Nanobody designs against an Algoriphagus PIN-domain protein

A leucine in a loop just beyond a helix marked the site on the target, a predicted nucleic acid-binding protein from Algoriphagus that contains a PIN domain. Two loops of the starting nanobody converged on this leucine, while a third reached nearby strands and the final helix. All structures and outcomes were computed, and none was measured in the laboratory.

Target sequence: MVKIFLDTNVILDLLGKREPFYEDAKLFLNLHSNGLARLQIAESSLGNLYYLAFNVYKLEYSEFTLSEFITVCDILSAGKEVIYKSLNSNFKDKEDALQYYTALVNRCDFLITRDKKDFKYADEIPVISPKEFFAN

Starting nanobody: QVQLVESGGGLVQAGGSLRLSCAASGSIFGIVFLGWYRQAPGKQRDFLAVIDIDGNTLYADSVKGRFTISRDNAKNTAYLQMNSLKVEDTAVYYCAALQLRGRLDRYWGQGTQVTVSS

Here is the predicted structure of the unmutated complex.
Amino acid sequence: MVKIFLDTNVILDLLGKREPFYEDAKLFLNLHSNGLARLQIAESSLGNLYYLAFNVYKLEYSEFTLSEFITVCDILSAGKEVIYKSLNSNFKDKEDALQYYTALVNRCDFLITRDKKDFKYADEIPVISPKEFFAN
Amino acid sequence: QVQLVESGGGLVQAGGSLRLSCAASGSIFGIVFLGWYRQAPGKQRDFLAVIDIDGNTLYADSVKGRFTISRDNAKNTAYLQMNSLKVEDTAVYYCAALQLRGRLDRYWGQGTQVTVSS
């Protein structure tokens, strides 16, 4: 079963039903519910996800929606090794590095993001967009 | 490198059935998904169904209940059983494979024409 890591923006597309991106993002839920994939998120990204969902986008029913989403995800731990790798990386955004190295240490098969150029230094696991993953 | 060869397309009357086959050959290790897409003239390519090595499946809503994807792992072949065919199912049908071998590669067959007449 493939392990699919979702970056924060893809999660927000799901939770906020943000068109046109929502249609491809929700297909990951369908992969999970039909047993084709396990969805992975970084525990370290939850703080940013909370901030964006509650304070920036102010999503309706956010507590309920987030709770439902967490139920279907594996929440991945980072450690000192991940922090050191992210800080020593060439990533422009060190939070993106933290997501990537969390996915890598936990042996995720793919990292899904709409912003592939933010992950241009990620070369150990495939980084692809939802649109590319589903060939839409 | 993976080659995908579709077969089983043709002309069929509405209400009829067809079974498409997709044989995968070459460097097939690491194929995680085999799937079917279609493209009608002047339209974007549409996802239809996907199957993994363990037999788990996902269908597009437009074909759920009418189409069934299956696979024979010994033959590295996926099948699409299409029942209750409608004129709007007329399209070129493509097999696709998603391969994970340290990187992600997607392969396409050349397509097979399915034409549903009223």

Residues were numbered sequentially along each chain, without an antibody scheme. All edits were in the nanobody, and each design was compared with the parent, the best design up to that point.

The first design carried V50I/N56E in CDR2. V50 had grazed target L36, the loop leucine, while N56 lay against target G35 and L36 and hydrogen-bonded to the G35 backbone. Computed binding went down. I50 rested on L36 and E56 kept the packing, but the hydrogen bond disappeared. Glutamate cannot donate one as asparagine can, which may have outweighed any gain from isoleucine.

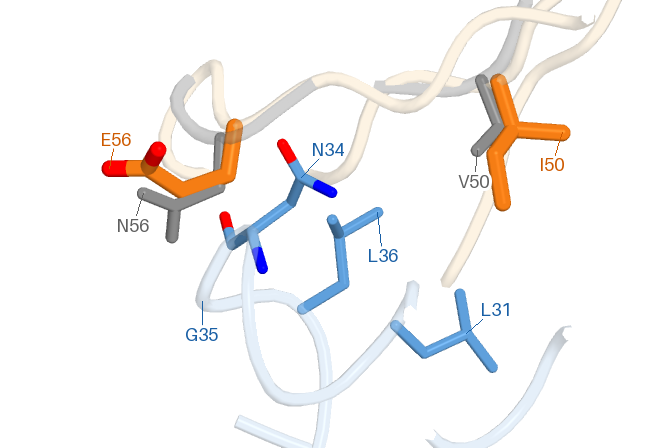
V50I/N56E beside target L31, N34, G35 and L36, with old side chains in gray, new ones in orange and target residues in blue. In every panel, a dashed line is a polar contact in that particular model; some don't hold up in repeat predictions, and the text doesn't count them.

L58P/L104E replaced a CDR2 leucine on target helix residues N30 and L31 and a CDR3 leucine on target F110, P126 and I128. This design ranked far lower and had no reliable binding pose. Proline could have distorted the backbone, and glutamate would have brought charge to a nonpolar patch.

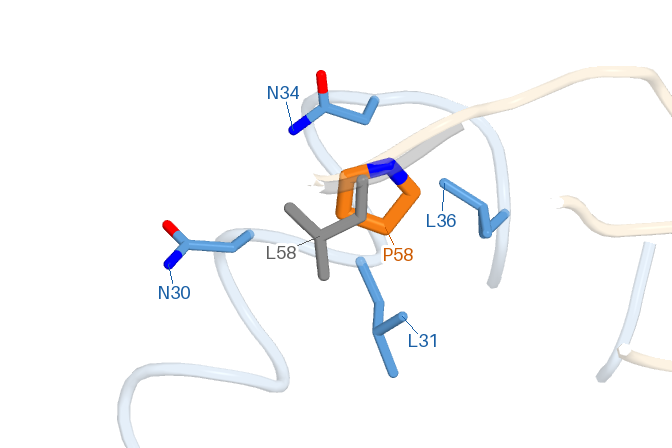
L58P, overlaid on the parent's pose, near target N30, L31 and L36.

In T57A/R103V/L104Y, the outgoing T57 had only brushed target N34 and L36, R103 had skimmed target P126, and L104 had covered the F110/P126/I128 patch. Predicted binding was improved, and this design became the parent. A57 and V103 remained peripheral, Y104 occupied the same patch, and binder D52 settled against target L36. A ring plausibly covered the patch better than leucine, although the edits were not tested separately.

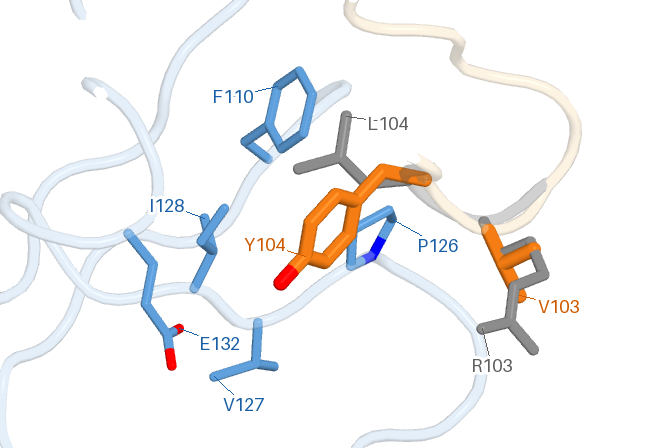
R103V/L104Y with target F110, P126 and I128.

D52W/A57N changed the CDR2 aspartate resting on target L36 and the alanine at the fringe of N34 and L36. Computed binding fell sharply, and the complex could not be placed with confidence. Tryptophan may have been too bulky beside the target loop, though an effect of N57 could not be excluded.

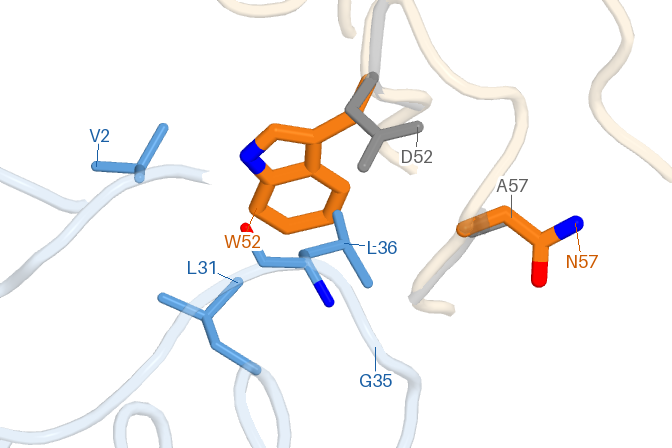
D52W/A57N, superimposed on the parent's pose, near target L31, G35 and L36.

L98M/Y104F altered two CDR3 residues, one lying on target F133 in the final helix and the other on the F110/P126/I128 patch. The design was predicted to bind more tightly and replaced the parent. Both new residues kept the same partners, while binder F33 lost a contact with target F133. Flexible methionine may have fitted that ring better, or the nonpolar patch may have favored losing the hydroxyl. The contacts did not distinguish these explanations.

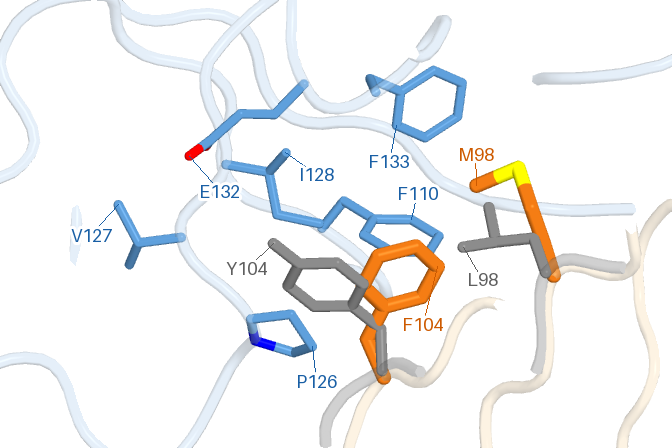
L98M/Y104F against target F110, P126, I128 and F133.

V32I/D52Y/L100Y involved all three loops. V32 had lain on target strand residue V2, D52 now only brushed target G35 and L36, and L100 sat on target D109, F110 and P126. Predicted binding was greatly reduced, leaving no dependable pose. The tyrosines added the most bulk and were the likelier cause.

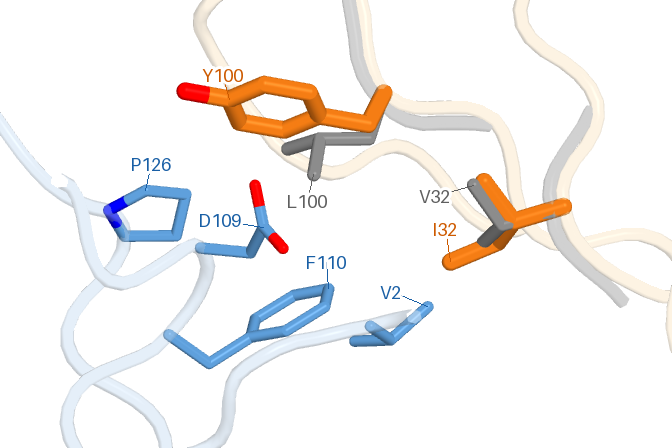
V32I/L100Y, laid over the parent's pose, with target V2, D109, F110 and P126.

F29D/F33Y edited CDR1, where F29 had no consistent target contact and F33 lay against target V2 and L36. Predicted binding was essentially unchanged, and the parent was retained. D29 likewise found no steady partner. Y33 kept the packing and added a hydrogen bond to the L36 backbone, whose benefit may have been offset by the cost of stripping water from the hydroxyl.

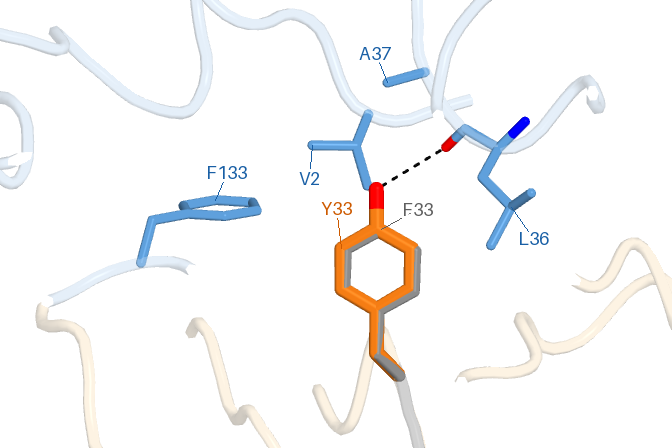
F33Y beside target V2, L36 and F133.

D52P/L58P/F104W replaced residues at the edge of target G35 and L36, on helix residues N30 and L31, and on the F110/P126/I128 patch, respectively. The design ranked much lower, with its position on the target uncertain. Two prolines may have deformed the CDR2 region, so the result said little about tryptophan at 104.

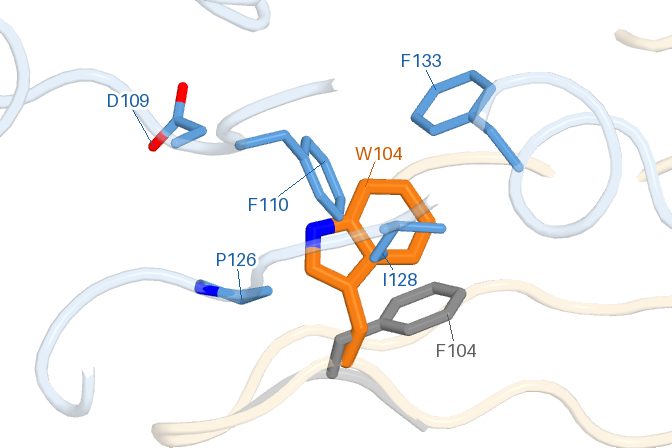
F104W, placed on the parent's pose, among target F110, P126, I128 and F133.

L58Q/L100Y exchanged the leucine on target N30 and L31 and the leucine on target D109, F110 and P126. It was predicted to bind far more weakly, and no convincing pose emerged. Glutamine would have put a polar amide against L31, and tyrosine may have overfilled the space at 100.

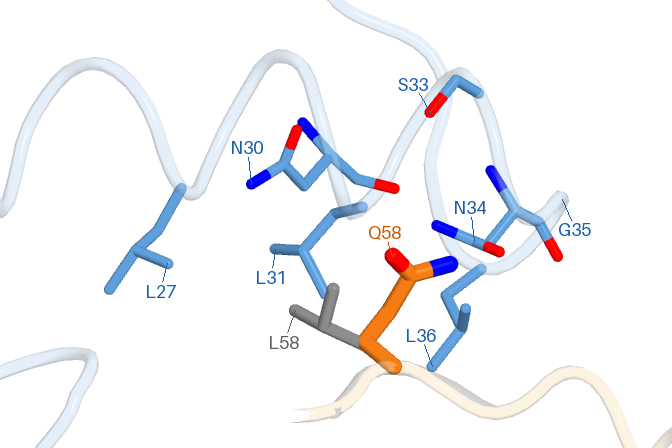
L58Q, overlaid on the parent's pose, facing target L27, N30, L31 and L36.

V32I/V50L lengthened two valines, the first resting on target V2 and the second in marginal contact with target L31 and L36. Computed binding went up, making this the new parent. I32 now reached target F110 as well as V2, L50 met target F134, and binder L58 gained contact with target L36. Each added carbon apparently helped fill a nonpolar gap, although the individual contributions were unknown. The presence of V32I here also pointed to the tyrosines as the problem in V32I/D52Y/L100Y.

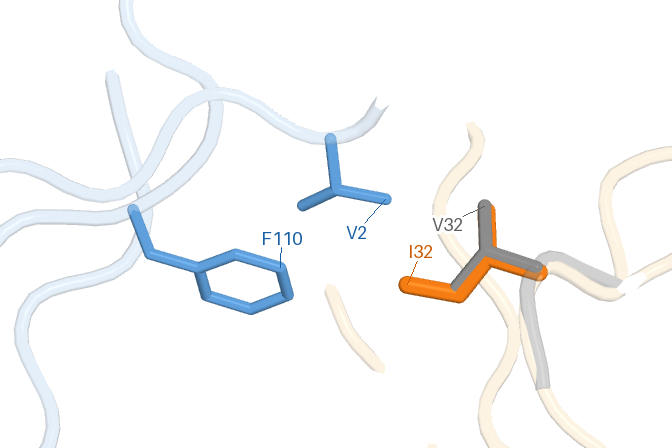
V32I with target V2 and F110.

F33R/L50K substituted basic residues for the phenylalanine on target V2 and L36 and the leucine on target F134. Predicted binding dropped steeply, and the model yielded no trustworthy pose. Both charges would have faced hydrophobic side chains, which probably could not compensate for their lost hydration.

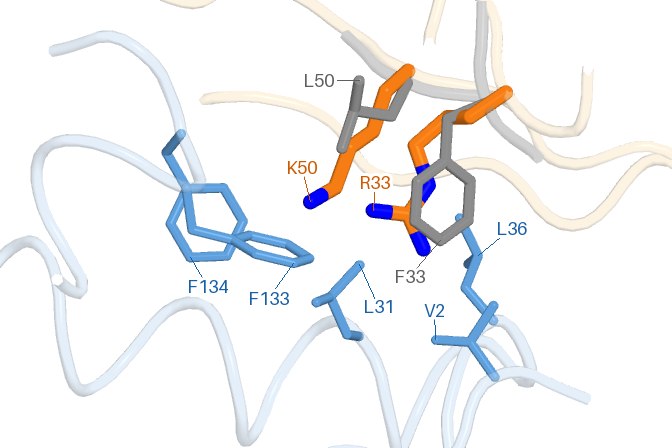
F33R/L50K, superimposed on the parent's pose, near target V2, L36 and F134.

N56Y/M98F/L100Y placed rings where N56 had hydrogen-bonded to target G35, M98 had rested on target F133, and L100 had met target D109, F110 and P126. This design ranked far below the parent and lacked a well-defined pose. Loss of the amide and crowding in CDR3 were both plausible causes. L100Y had now accompanied a large decline in three different combinations.

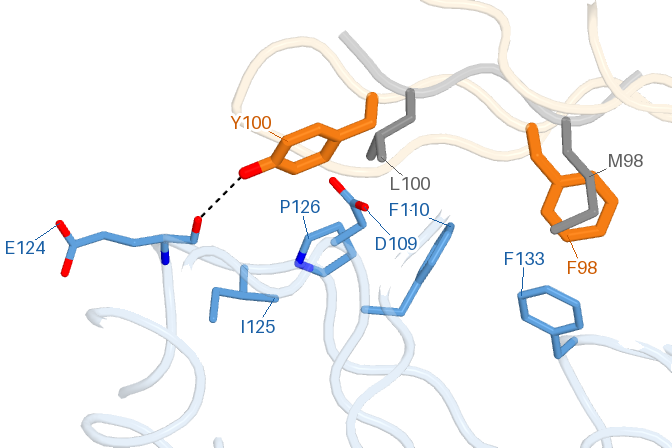
M98F/L100Y with target D109, F110, P126 and F133.

L50K/D52E changed the residues lying against target F134 and L36, respectively. Computed binding went down markedly, again without a secure pose. Lysine beside the F134 ring, shared with F33R/L50K, was a likely liability, though the longer acid at 52 could also have contributed.

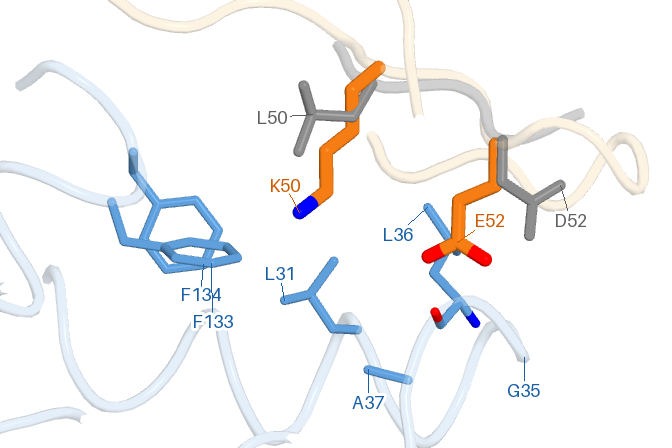
L50K/D52E, laid over the parent's pose, near target G35, L36 and F134.

L50V/L58W restored the original valine in place of the leucine on target F134 and enlarged the residue spanning target N30, L31 and L36. The design was predicted to bind much more weakly, and its placement was unresolved. Because earlier parents had accommodated V50, crowding of the target helix by tryptophan was the more probable explanation.

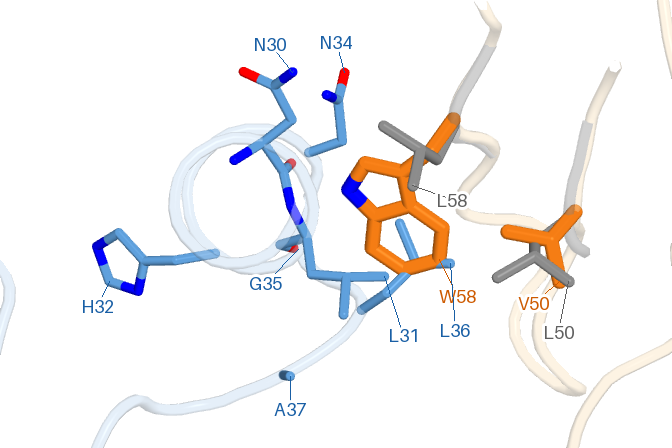
L50V/L58W, placed on the parent's pose, beside target N30, L31 and L36.

F33W/L50Y enlarged the side chains on target V2 and L36 and on target F134. Predicted binding was strongly reduced. W33 extended to target L31 and F133 while keeping V2 and L36, but Y50 only grazed target L36, F133 and F134, and binder L100 lost target P126. The larger rings may have shifted the nanobody, gaining contact in one place at the expense of fit elsewhere.

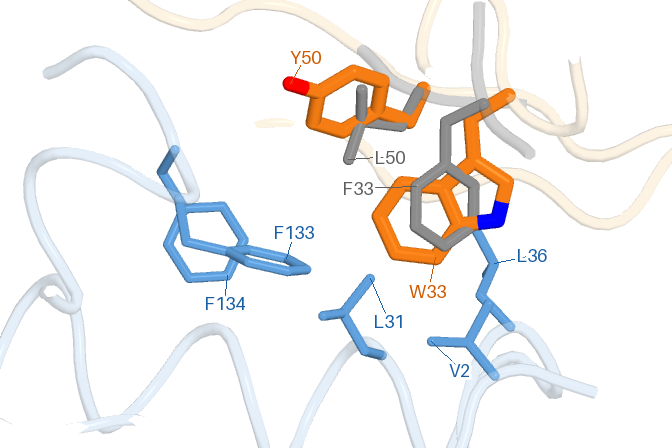
F33W/L50Y among target V2, L31, L36, F133 and F134.

The best design overall came from the V32I/V50L step and carried V32I/V50L/T57A/L98M/R103V/L104F relative to the start. It ranked far higher than the starting nanobody, and its interface was predicted with confidence.

Final nanobody: QVQLVESGGGLVQAGGSLRLSCAASGSIFGIIFLGWYRQAPGKQRDFLALIDIDGNALYADSVKGRFTISRDNAKNTAYLQMNSLKVEDTAVYYCAAMQLRGVFDRYWGQGTQVTVSS

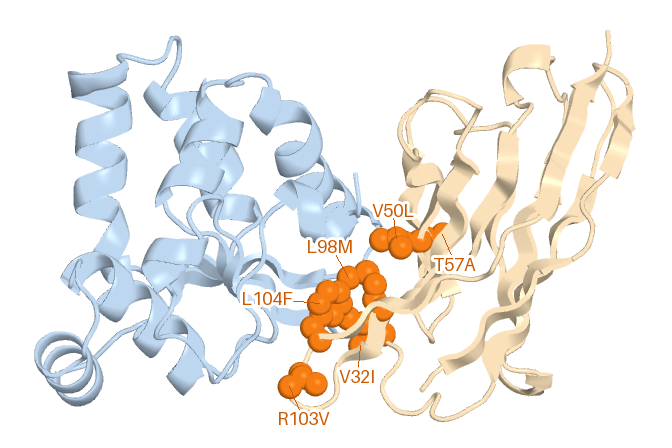
The final complex, with the target in pale blue, the nanobody in pale orange and side chains that differ from the start as orange spheres.

The predictions favored closely fitted nonpolar side chains over most of this site. These were binder I32 on target V2 and F110, phenylalanine or tyrosine at 33 on target V2 and L36, L50 on target F134, and L58 on target N30, L31 and L36. In CDR3 they were M98 on target F133, L100 on target D109, F110 and P126, and F104 on the target's F110/P126/I128 patch. Binder D52 was best left in place beside target L36.

The modelled hydrogen bonds went to the target's backbone: from binder N56 to G35, Y37 to F134, and R106 to E132 and F133, with another between the backbone of binder F47 and target N136. Binder W108 lay on target A135. Of these binder residues, only N56 was varied.

The predictions disfavored designs with new charges against the hydrophobic surface, prolines in CDR2, loss of the N56 amide, or aromatic rings at binder positions 50, 52, 58 and 100. Since every design combined edits, these preferences remained inferences, but together they favored modest changes in nonpolar size and shape that preserved the backbone hydrogen bonds.